Biochemist: The target is a DUF504 domain-containing protein from Thermoprotei: MTRKTILGILKEIRYSQVKNKYRIYIKDRMISQGVKVISGEEIAGITQLDQILLVDGTIIPVHRVLRIEADGKVLIDRSTSPGRR

The starting nanobody is: EVQLVESGGGLVQPGGSLRLSCAASGVIYGVYLMGWFRQAPGKGREFVATHLRENGGGRTNYADSVKGRFTISRDNAGNSVYLQMNSLRAEDTAVYYCLFVGPSPSNPEKAVVYWGQGTQVTVSS

A model of the two together, with the target as the first chain:
């Protein structure tokens, strides 16, 4: 696997034995320009519409994900990329 | 088609207790998340409690507003979920919905969310 996608990383997190090493940065519509950070332990699955299901039943569209880290290492970061080509 | 059926709602005085039950009308294989949500008039649907199946047991999560008063549980057969609601308050008045989550039969890597139709809980003097 030479290319990572947000969905691909979320699948890795779901099956990981070290979910607490992951941090997912989400655009929070309740906070202007705000970012909510969730732990990989909060992910319960991916719906058939490719939405993130959290353990508290919250469903988040994947396009709200700005950045994912593992152990402080950035796996993907869309918040600064002009690569919406 | 499988339906989730809630029961146990009703009218109760403040400080009282109710126990909600939810069961699937058929078999849903691989259910790994069960939960309860509620919706008060004029508000959005609010998380109440979930139970996530994990190796070695399960993990429960509660909304801050219900911690210490509500307890989620499931039967060992895995097709029913319960919500014990103690020390009820007027602000707990809402329609309560159960939720089951399991793998999609056509794509086991994806989740399917099943919602119940709701049961009314009214806390009033």
């Amino acid at each position: 696997m030479t290319r990572k996608t947000i969905l691909g990383i979320l699948k890795e997190i779901r099956y990981s034995q070290v979910k607490n090493k992951y941090r997912i940065y989400i655009k929070d519509r309740m906070i202007s320009q705000g970012v909510k950070v969730i732990s990989g332990e909060e992910i319960a699955g991916i719906t058939q519409l490719d939405q993130i299901l959290l353990v508290d039943g919250t469903i988040i569209p994947v396009h709200r994900v700005l950045r994912i880290e593992a152990d402080g290492k950035v796996l993907i970061d869309r918040s600064t990329s002009p690569g919406r080509r | 088609e499988v339906q989730l059926v809630e029961s146990g709602g009703g009218l109760v005085q403040p400080g009282g207790s109710l126990r909600l039950s939810c069961a699937a009308s058929g078999v849903i294989y691989g259910v790994y998340l069960m939960g309860w949500f509620r919706q008060a008039p004029g508000k959005g649907r609010e998380f109440v409690a979930t139970h996530l199946r994990e190796n070695g047991g399960g993990r429960t999560n509660y909304a801050d507003s219900v911690k210490g008063r509500f307890t989620i549980s499931r039967d060992n057969a895995g097709n029913s979920v319960y919500l014990q609601m103690n020390s009820l308050r007027a602000e707990d008045t809402a329609v309560y919905y159960c939720l089951f989550v399991g793998p999609s039969p056509s794509n086991p890597e994806k989740a399917v969310v099943y919602w119940g139709q709701g049961t009314q809980v009214t806390v009033s003097s």

What does the site look like?

Structural biologist: Target strands supply A44, G45, I46, T47, D50 and L53, helices supply K11, R14, Y15, K19 and E41, and loops add Q48, V55 and D56. Numbering is sequential along each chain, without an antibody scheme. All structures and outcomes here are computed predictions, untested by experiment. The starting nanobody, our first template, has no reliable placement on the target.

Biochemist: Is L33→W/L52→W, in CDR1 and CDR2, likely to hurt the interaction?

Structural biologist: Yes, it is predicted to. Neither this design nor the template docks convincingly, so contacts cannot say why two bulky rings fare worse. Both leucines stay.

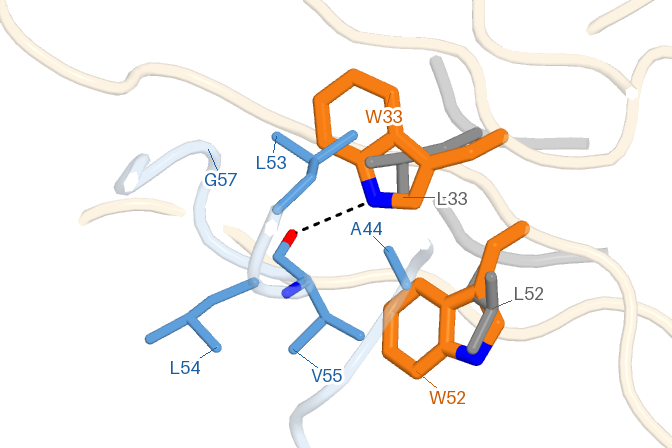
Binder L33→W/L52→W near target A44, L53 and V55, with old side chains gray, new ones orange and target residues blue. Throughout, dashed lines are the polar contacts of just the one model drawn; some don't hold up in repeat predictions, and the text doesn't count them.

Biochemist: Is L33→M worth synthesizing for tighter binding?

Structural biologist: Likely so, by the prediction. A definite pose appears, with binder M33 against target A44, L53 and V55. Methionine is flexible and unbranched, and may settle onto this hydrophobic patch more easily than leucine. This becomes the template.

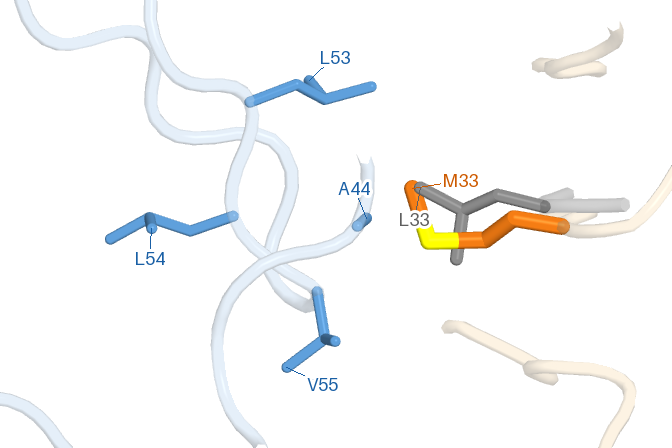
Binder L33→M with target A44, L53, L54 and V55.

Biochemist: Should I expect G58→S/E109→D/A111→L to leave binding intact or alter it?

Structural biologist: Expect it to improve. In CDR3, binder D109 keeps glutamate's salt bridge to target K11, packs against that lysine, and adds hydrogen bonds to target Y15 and, through backbone, R14. Binder L111 retains the backbone pairing with target I46, extends it to Q48, and rests on R14 and G45. A shorter acid and a larger hydrophobe may seat the loop more snugly, though their effects aren't separable.

Binder S58, like the glycine, has no lasting contact. Elsewhere, binder F37 gains target D56, while binder K110 leaves target I46 and T47. All three changes enter the template.

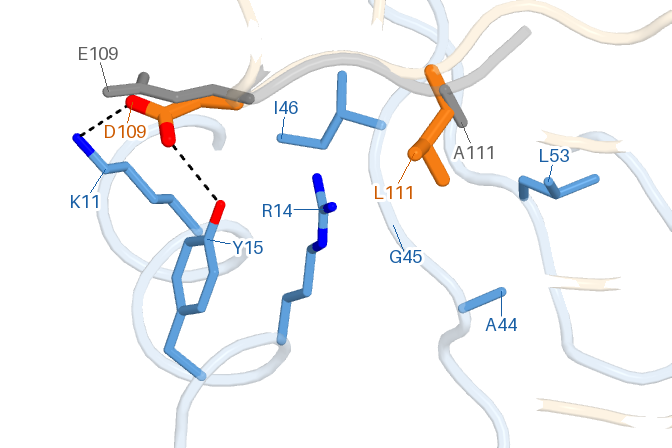
Binder A111→L/E109→D with target K11, R14, Y15, G45 and I46.

Biochemist: Would Y32→L/M33→F, both in CDR1, help or hurt?

Structural biologist: Hurt badly, the prediction says, and the pose dissolves. In the template, binder Y32 lies on target A44 and hydrogen-bonds to its backbone, while binder M33 covers target L53 and V55. Leucine's side chain cannot hydrogen-bond, and phenylalanine may be too rigid for methionine's niche. Neither is kept.

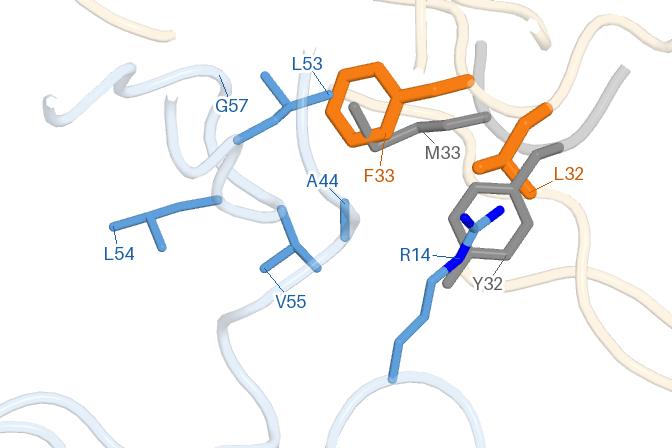
Binder M33→F/Y32→L with target A44, L53 and V55.

Biochemist: Does Y32→R/T50→S make a weaker binder?

Structural biologist: Yes, a much weaker one is predicted, with no dependable pose. Arginine replaces the ring lying on target A44 with a flexible charge. Binder T50, in CDR2, hydrogen-bonds to the backbone of target V55; serine keeps a hydroxyl but lacks the methyl that may orient it. Either could be responsible, and the template stands.

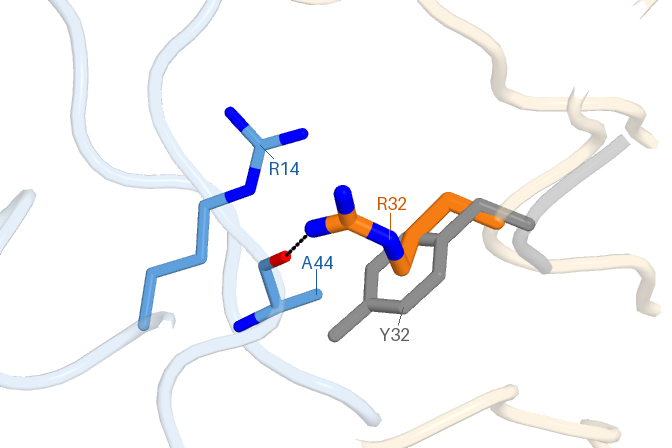
Binder Y32→R with target R14 and A44.

Biochemist: Rate K110→R/V113→Q, in CDR3, as positive, negative or null for affinity.

Structural biologist: Positive, as modelled. Binder R110 preserves lysine's salt bridge to target D50 and its packing on Q48, and also lies across I46 and T47. The broad guanidinium group plausibly adds coverage without giving up charge. Binder Q113 grazes target L53, as valine did, and now I59, while binder M33 slips off target L53. The pair joins the template.

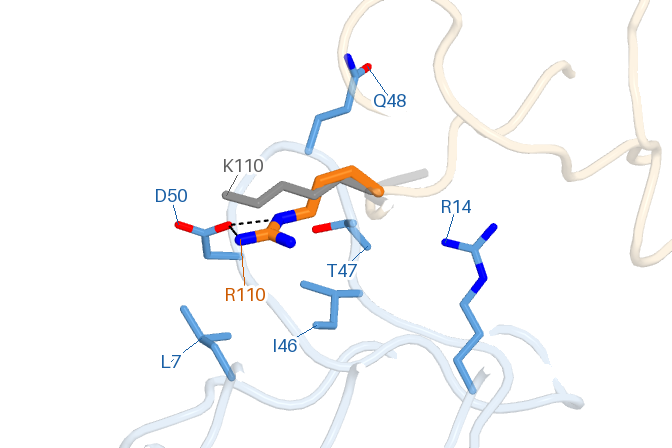
Binder K110→R with target I46, T47, Q48 and D50.

Biochemist: Is M33→A/P103→K/P108→D likely to harm the interaction?

Structural biologist: Yes, severely in the prediction, which no longer settles on a pose. Alanine removes most of the side chain contacting target A44 and V55. Binder P103 skims target R14, and binder P108 makes a backbone hydrogen bond to it, so replacing both prolines may also loosen CDR3. The template is unchanged.

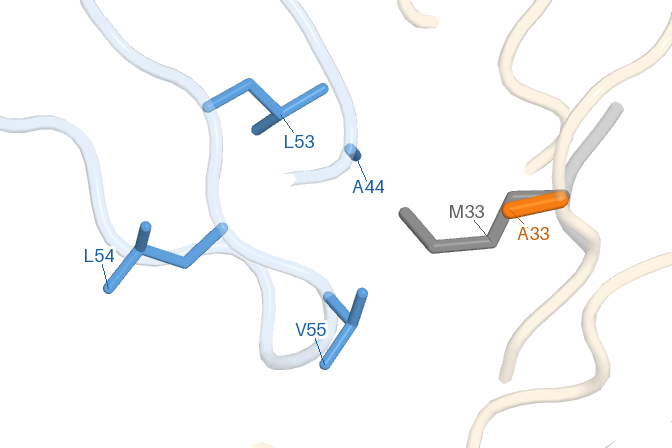
Binder M33→A, laid onto the earlier design's pose, with target A44, L53 and V55.

Biochemist: Is E54→Y/R110→F worth making for tighter binding?

Structural biologist: No, predicted binding is far worse, and the placement becomes uncertain. Phenylalanine cannot replace binder R110's salt bridge to target D50. Tyrosine also removes a CDR2 acid at the fringe of target K19, so two charges go together. We keep both.

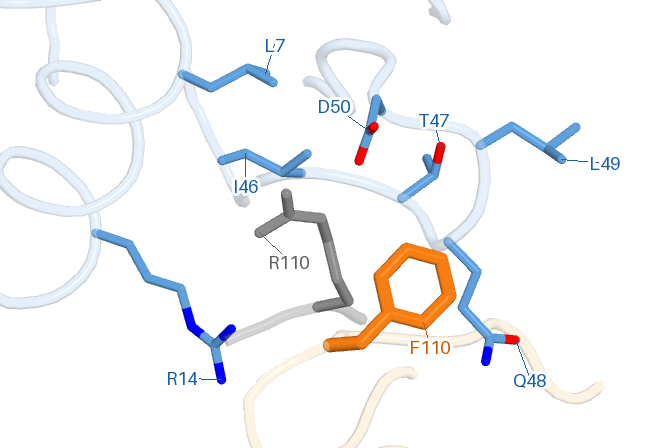
Binder R110→F, laid onto the earlier design's pose, with target I46, T47, Q48 and D50.

Biochemist: Should S104→N/D109→Y leave binding intact or shift it?

Structural biologist: It should shift sharply for the worse, with no trustworthy pose predicted. Binder S104, in CDR3, hydrogen-bonds to target Q48, which asparagine could also do. I suspect the tyrosine more, since it puts a large neutral ring where binder D109 engages target K11, R14 and Y15. Both changes are dropped.

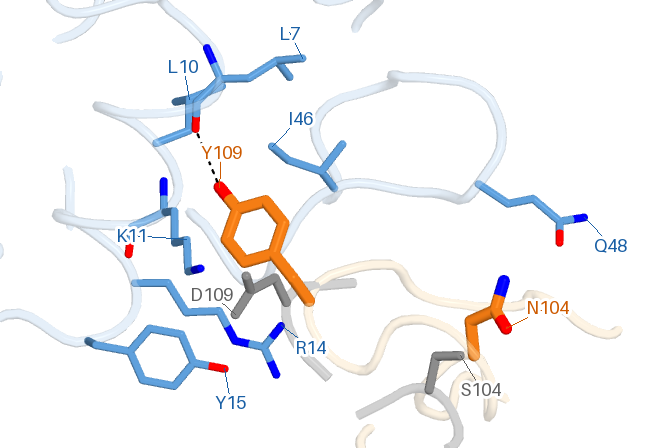
Binder D109→Y/S104→N with target K11, R14, Y15 and Q48.

Biochemist: Would N55→G, in CDR2, help or hurt?

Structural biologist: Neither, really, as computed. Binder N55 only brushes target Q17, and glycine makes no consistent contact, so there seems little to lose. The template keeps asparagine.

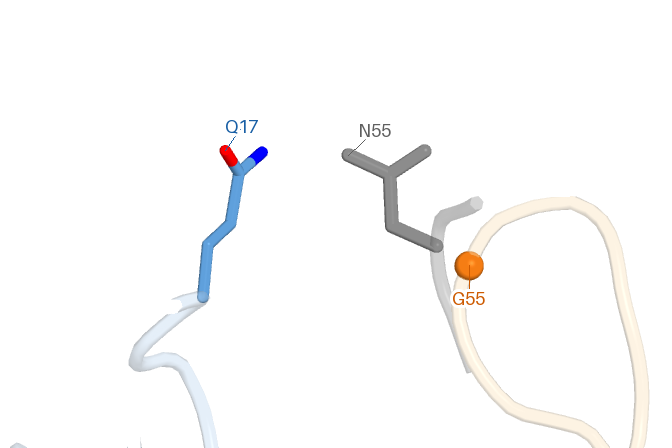
Binder N55→G with target Q17.

Biochemist: Does Y32→F/S104→N weaken the binder?

Structural biologist: No, it is predicted to be about equivalent. Binder F32 rests on target A44 as tyrosine does, so the hydroxyl looks dispensable. Binder N104 keeps the hydrogen bond to target Q48 but not serine's packing, and binder L111 picks up target I46. Tolerance of N104 here supports suspecting D109→Y earlier. The template stays.

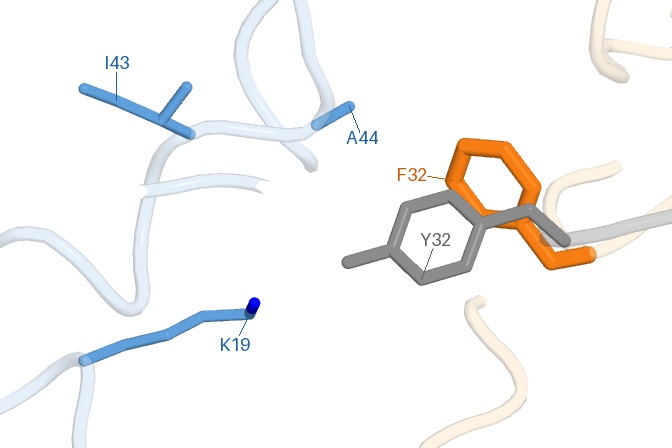
Binder Y32→F with target K19, I43 and A44.

Biochemist: Is R53→S/G102→V positive, negative or null for affinity?

Structural biologist: Most likely positive, on the prediction. Neither binder position, in CDR2 and CDR3 respectively, touches the target consistently before or after, so their contacts don't explain it. Binder Y32 regains its hydrogen bond to the backbone of target A44, absent in the preceding template, perhaps through altered loop shape. Both changes carry forward.

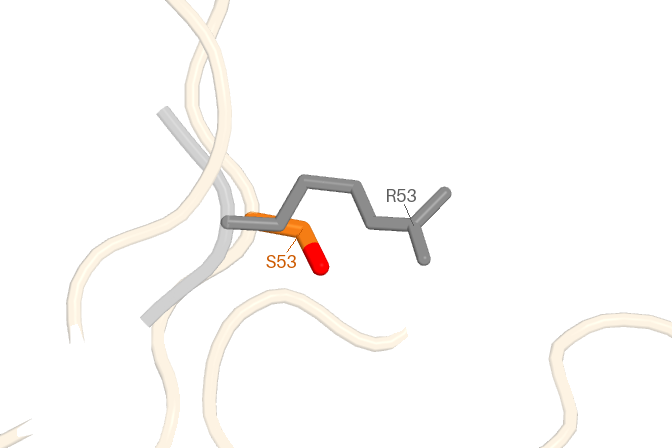
Binder R53→S, with no target residue close enough to be drawn.

Biochemist: Is L52→K/P108→G likely to hurt the interaction?

Structural biologist: Yes, it is predicted to, although the contacts survive. Binder K52 touches target V55, as leucine did, plus A44, and binder G108 keeps the backbone bond to target R14. A charge beside hydrophobic residues or a floppier CDR3 could be the cost. Neither is adopted.

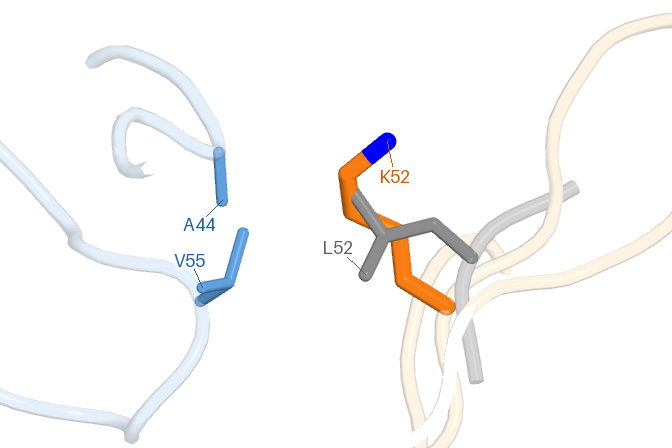
Binder L52→K with target A44 and V55.

Biochemist: Is Y32→W/D109→Y/V112→Q worth synthesizing for tighter binding?

Structural biologist: No, it is expected to bind far worse. Binder Y109 leans on target K11 and Y15, but the salt bridge and the hydrogen bond to Y15 are gone. Binder W32 still bonds to the backbone of target A44 while packing on R14 instead. Binder Q112 only grazes target Q48, where valine packed, and binder R110 loses target I46. The template holds.

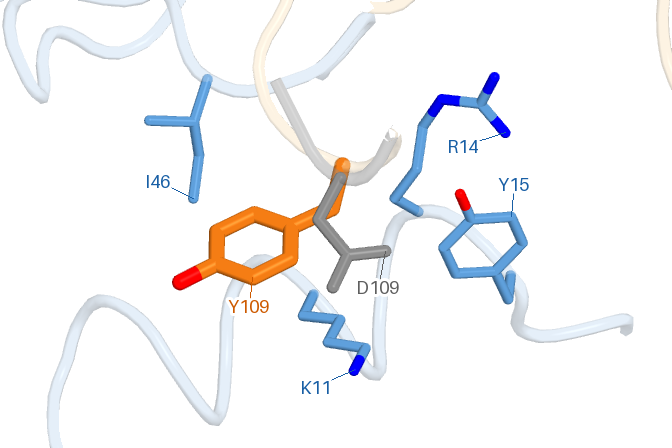
Binder D109→Y with target K11, R14, Y15 and I46.

Biochemist: Should Y32→W/G56→K/V101→F preserve binding or alter it?

Structural biologist: Alter it for the worse, according to the prediction. Binder W32 again trades packing on target A44 for R14, keeping the hydrogen bond. Binder F101, in CDR3, contacts target L53 as valine does, and binder K56, like glycine, merely skirts target Q17. The larger rings may fit less well. This milder loss suggests that tryptophan alone doesn't explain the previous design. Nothing carries forward.

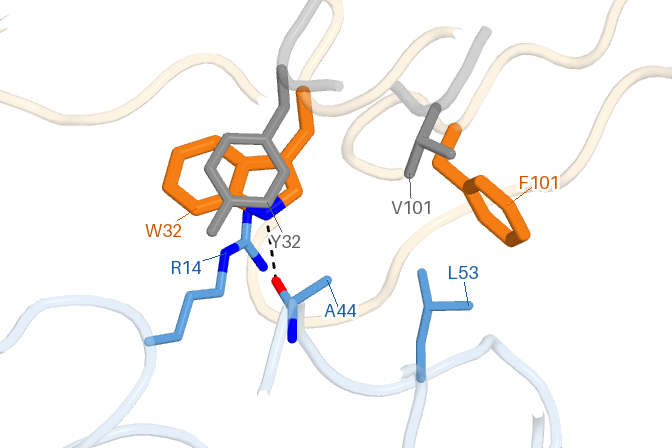
Binder Y32→W/V101→F with target R14, A44 and L53.

Biochemist: Would T50→Y/R110→I help or hurt?

Structural biologist: Hurt greatly, as modelled, leaving no convincing pose. Isoleucine lacks arginine's reach along target I46, T47 and Q48 and its charge for D50. Tyrosine may also crowd the spot where binder T50 bonds to the backbone of target V55. The template keeps both residues.

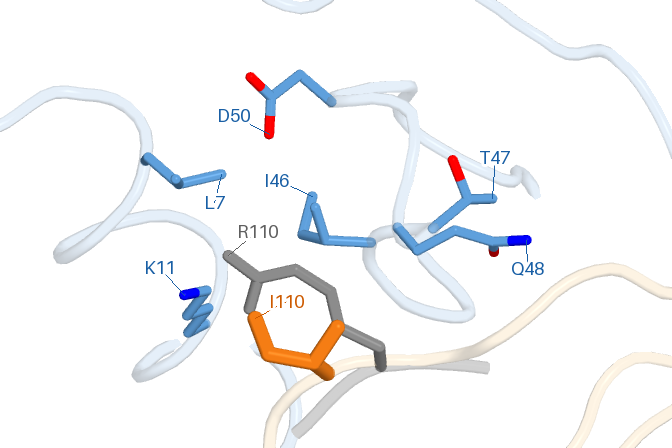
Binder R110→I with target I46, T47, Q48 and D50.

Biochemist: Does Y32→S/R59→Y/L111→H make a weaker binder?

Structural biologist: Yes, far weaker by prediction, and it fails to dock reliably. Serine removes the ring on target A44, tyrosine replaces the CDR2 arginine that hydrogen-bonds to the backbone of target E41, and histidine puts a polar ring where leucine meets target R14 and G45. Any could contribute, and none is retained.

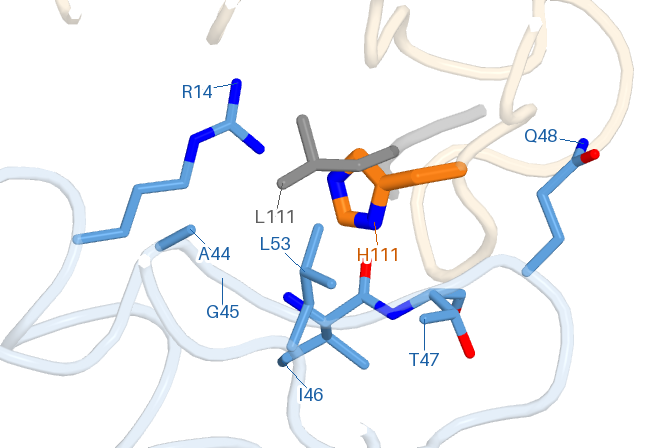
Binder L111→H, laid onto the earlier design's pose, with target R14, G45, I46 and Q48.

Biochemist: Rate D109→N/L111→F as positive, negative or null for affinity.

Structural biologist: Strongly negative, in the prediction. Binder N109 loses the salt bridge to target K11 and only brushes R14, Y15 and I46. Binder F111 keeps leucine's contacts and adds target L53, but binder V101 loses that residue and binder P108 loses its bond to target R14. Binder T50 gains target D56. Asparagine is nearly aspartate's size, so the missing charge is a plausible cause, though the ring may contribute. The template stays.

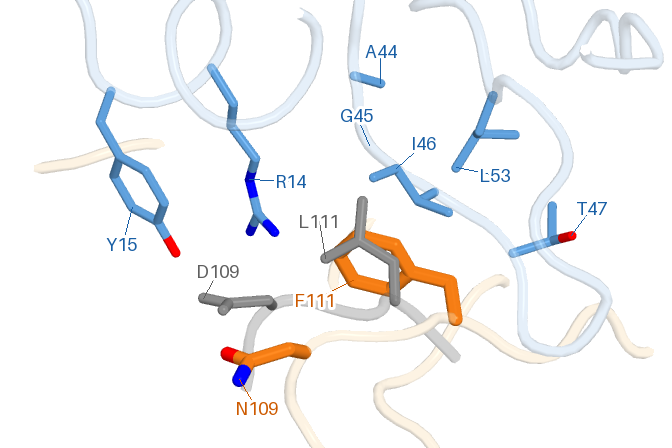
Binder L111→F/D109→N with target R14, Y15, G45, I46 and L53.

Biochemist: Which design comes out best overall?

Structural biologist: The one carrying L33→M/R53→S/G58→S/G102→V/E109→D/K110→R/A111→L/V113→Q. It has a well-defined modelled interface and is predicted to bind far better than the start: EVQLVESGGGLVQPGGSLRLSCAASGVIYGVYMMGWFRQAPGKGREFVATHLSENGGSRTNYADSVKGRFTISRDNAGNSVYLQMNSLRAEDTAVYYCLFVVPSPSNPDRLVQYWGQGTQVTVSS

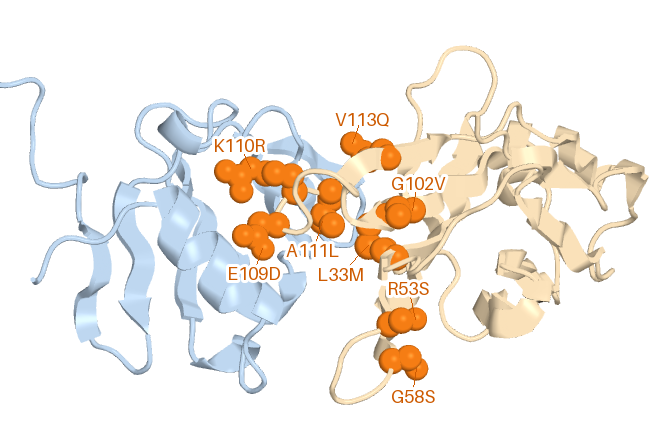
The whole final complex, with the target pale blue, the binder pale orange and side chains that differ from the start as orange spheres.

Biochemist: What does this target want from a binder?

Structural biologist: The predictions favor a CDR3 that pairs its backbone with the target strand around I46 and Q48, flanked by complementary charges. That means aspartate at binder 109 for target K11 and Y15, arginine at binder 110 for target D50, and leucine at binder 111 against target R14 and G45. Binder V101 and V112 add packing on target L53 and Q48, and a small polar residue at binder 104 hydrogen-bonds to target Q48.

Around target A44 and V55, they favor tyrosine or phenylalanine at binder 32, methionine at 33, threonine at 50 and leucine at 52. Binder framework residues F37, F47 and N61 lie against the target's V55 to G57 stretch, while binder E54 forms a salt bridge with target K19 and binder R59 bonds to the backbone of target E41.

Most changes came in groups, so individual blame is tentative. Still, the predictions argue against removing the charge at binder 109 or 110, putting tryptophan or a nonaromatic residue at 32, and replacing methionine at 33 with alanine or a bulky ring.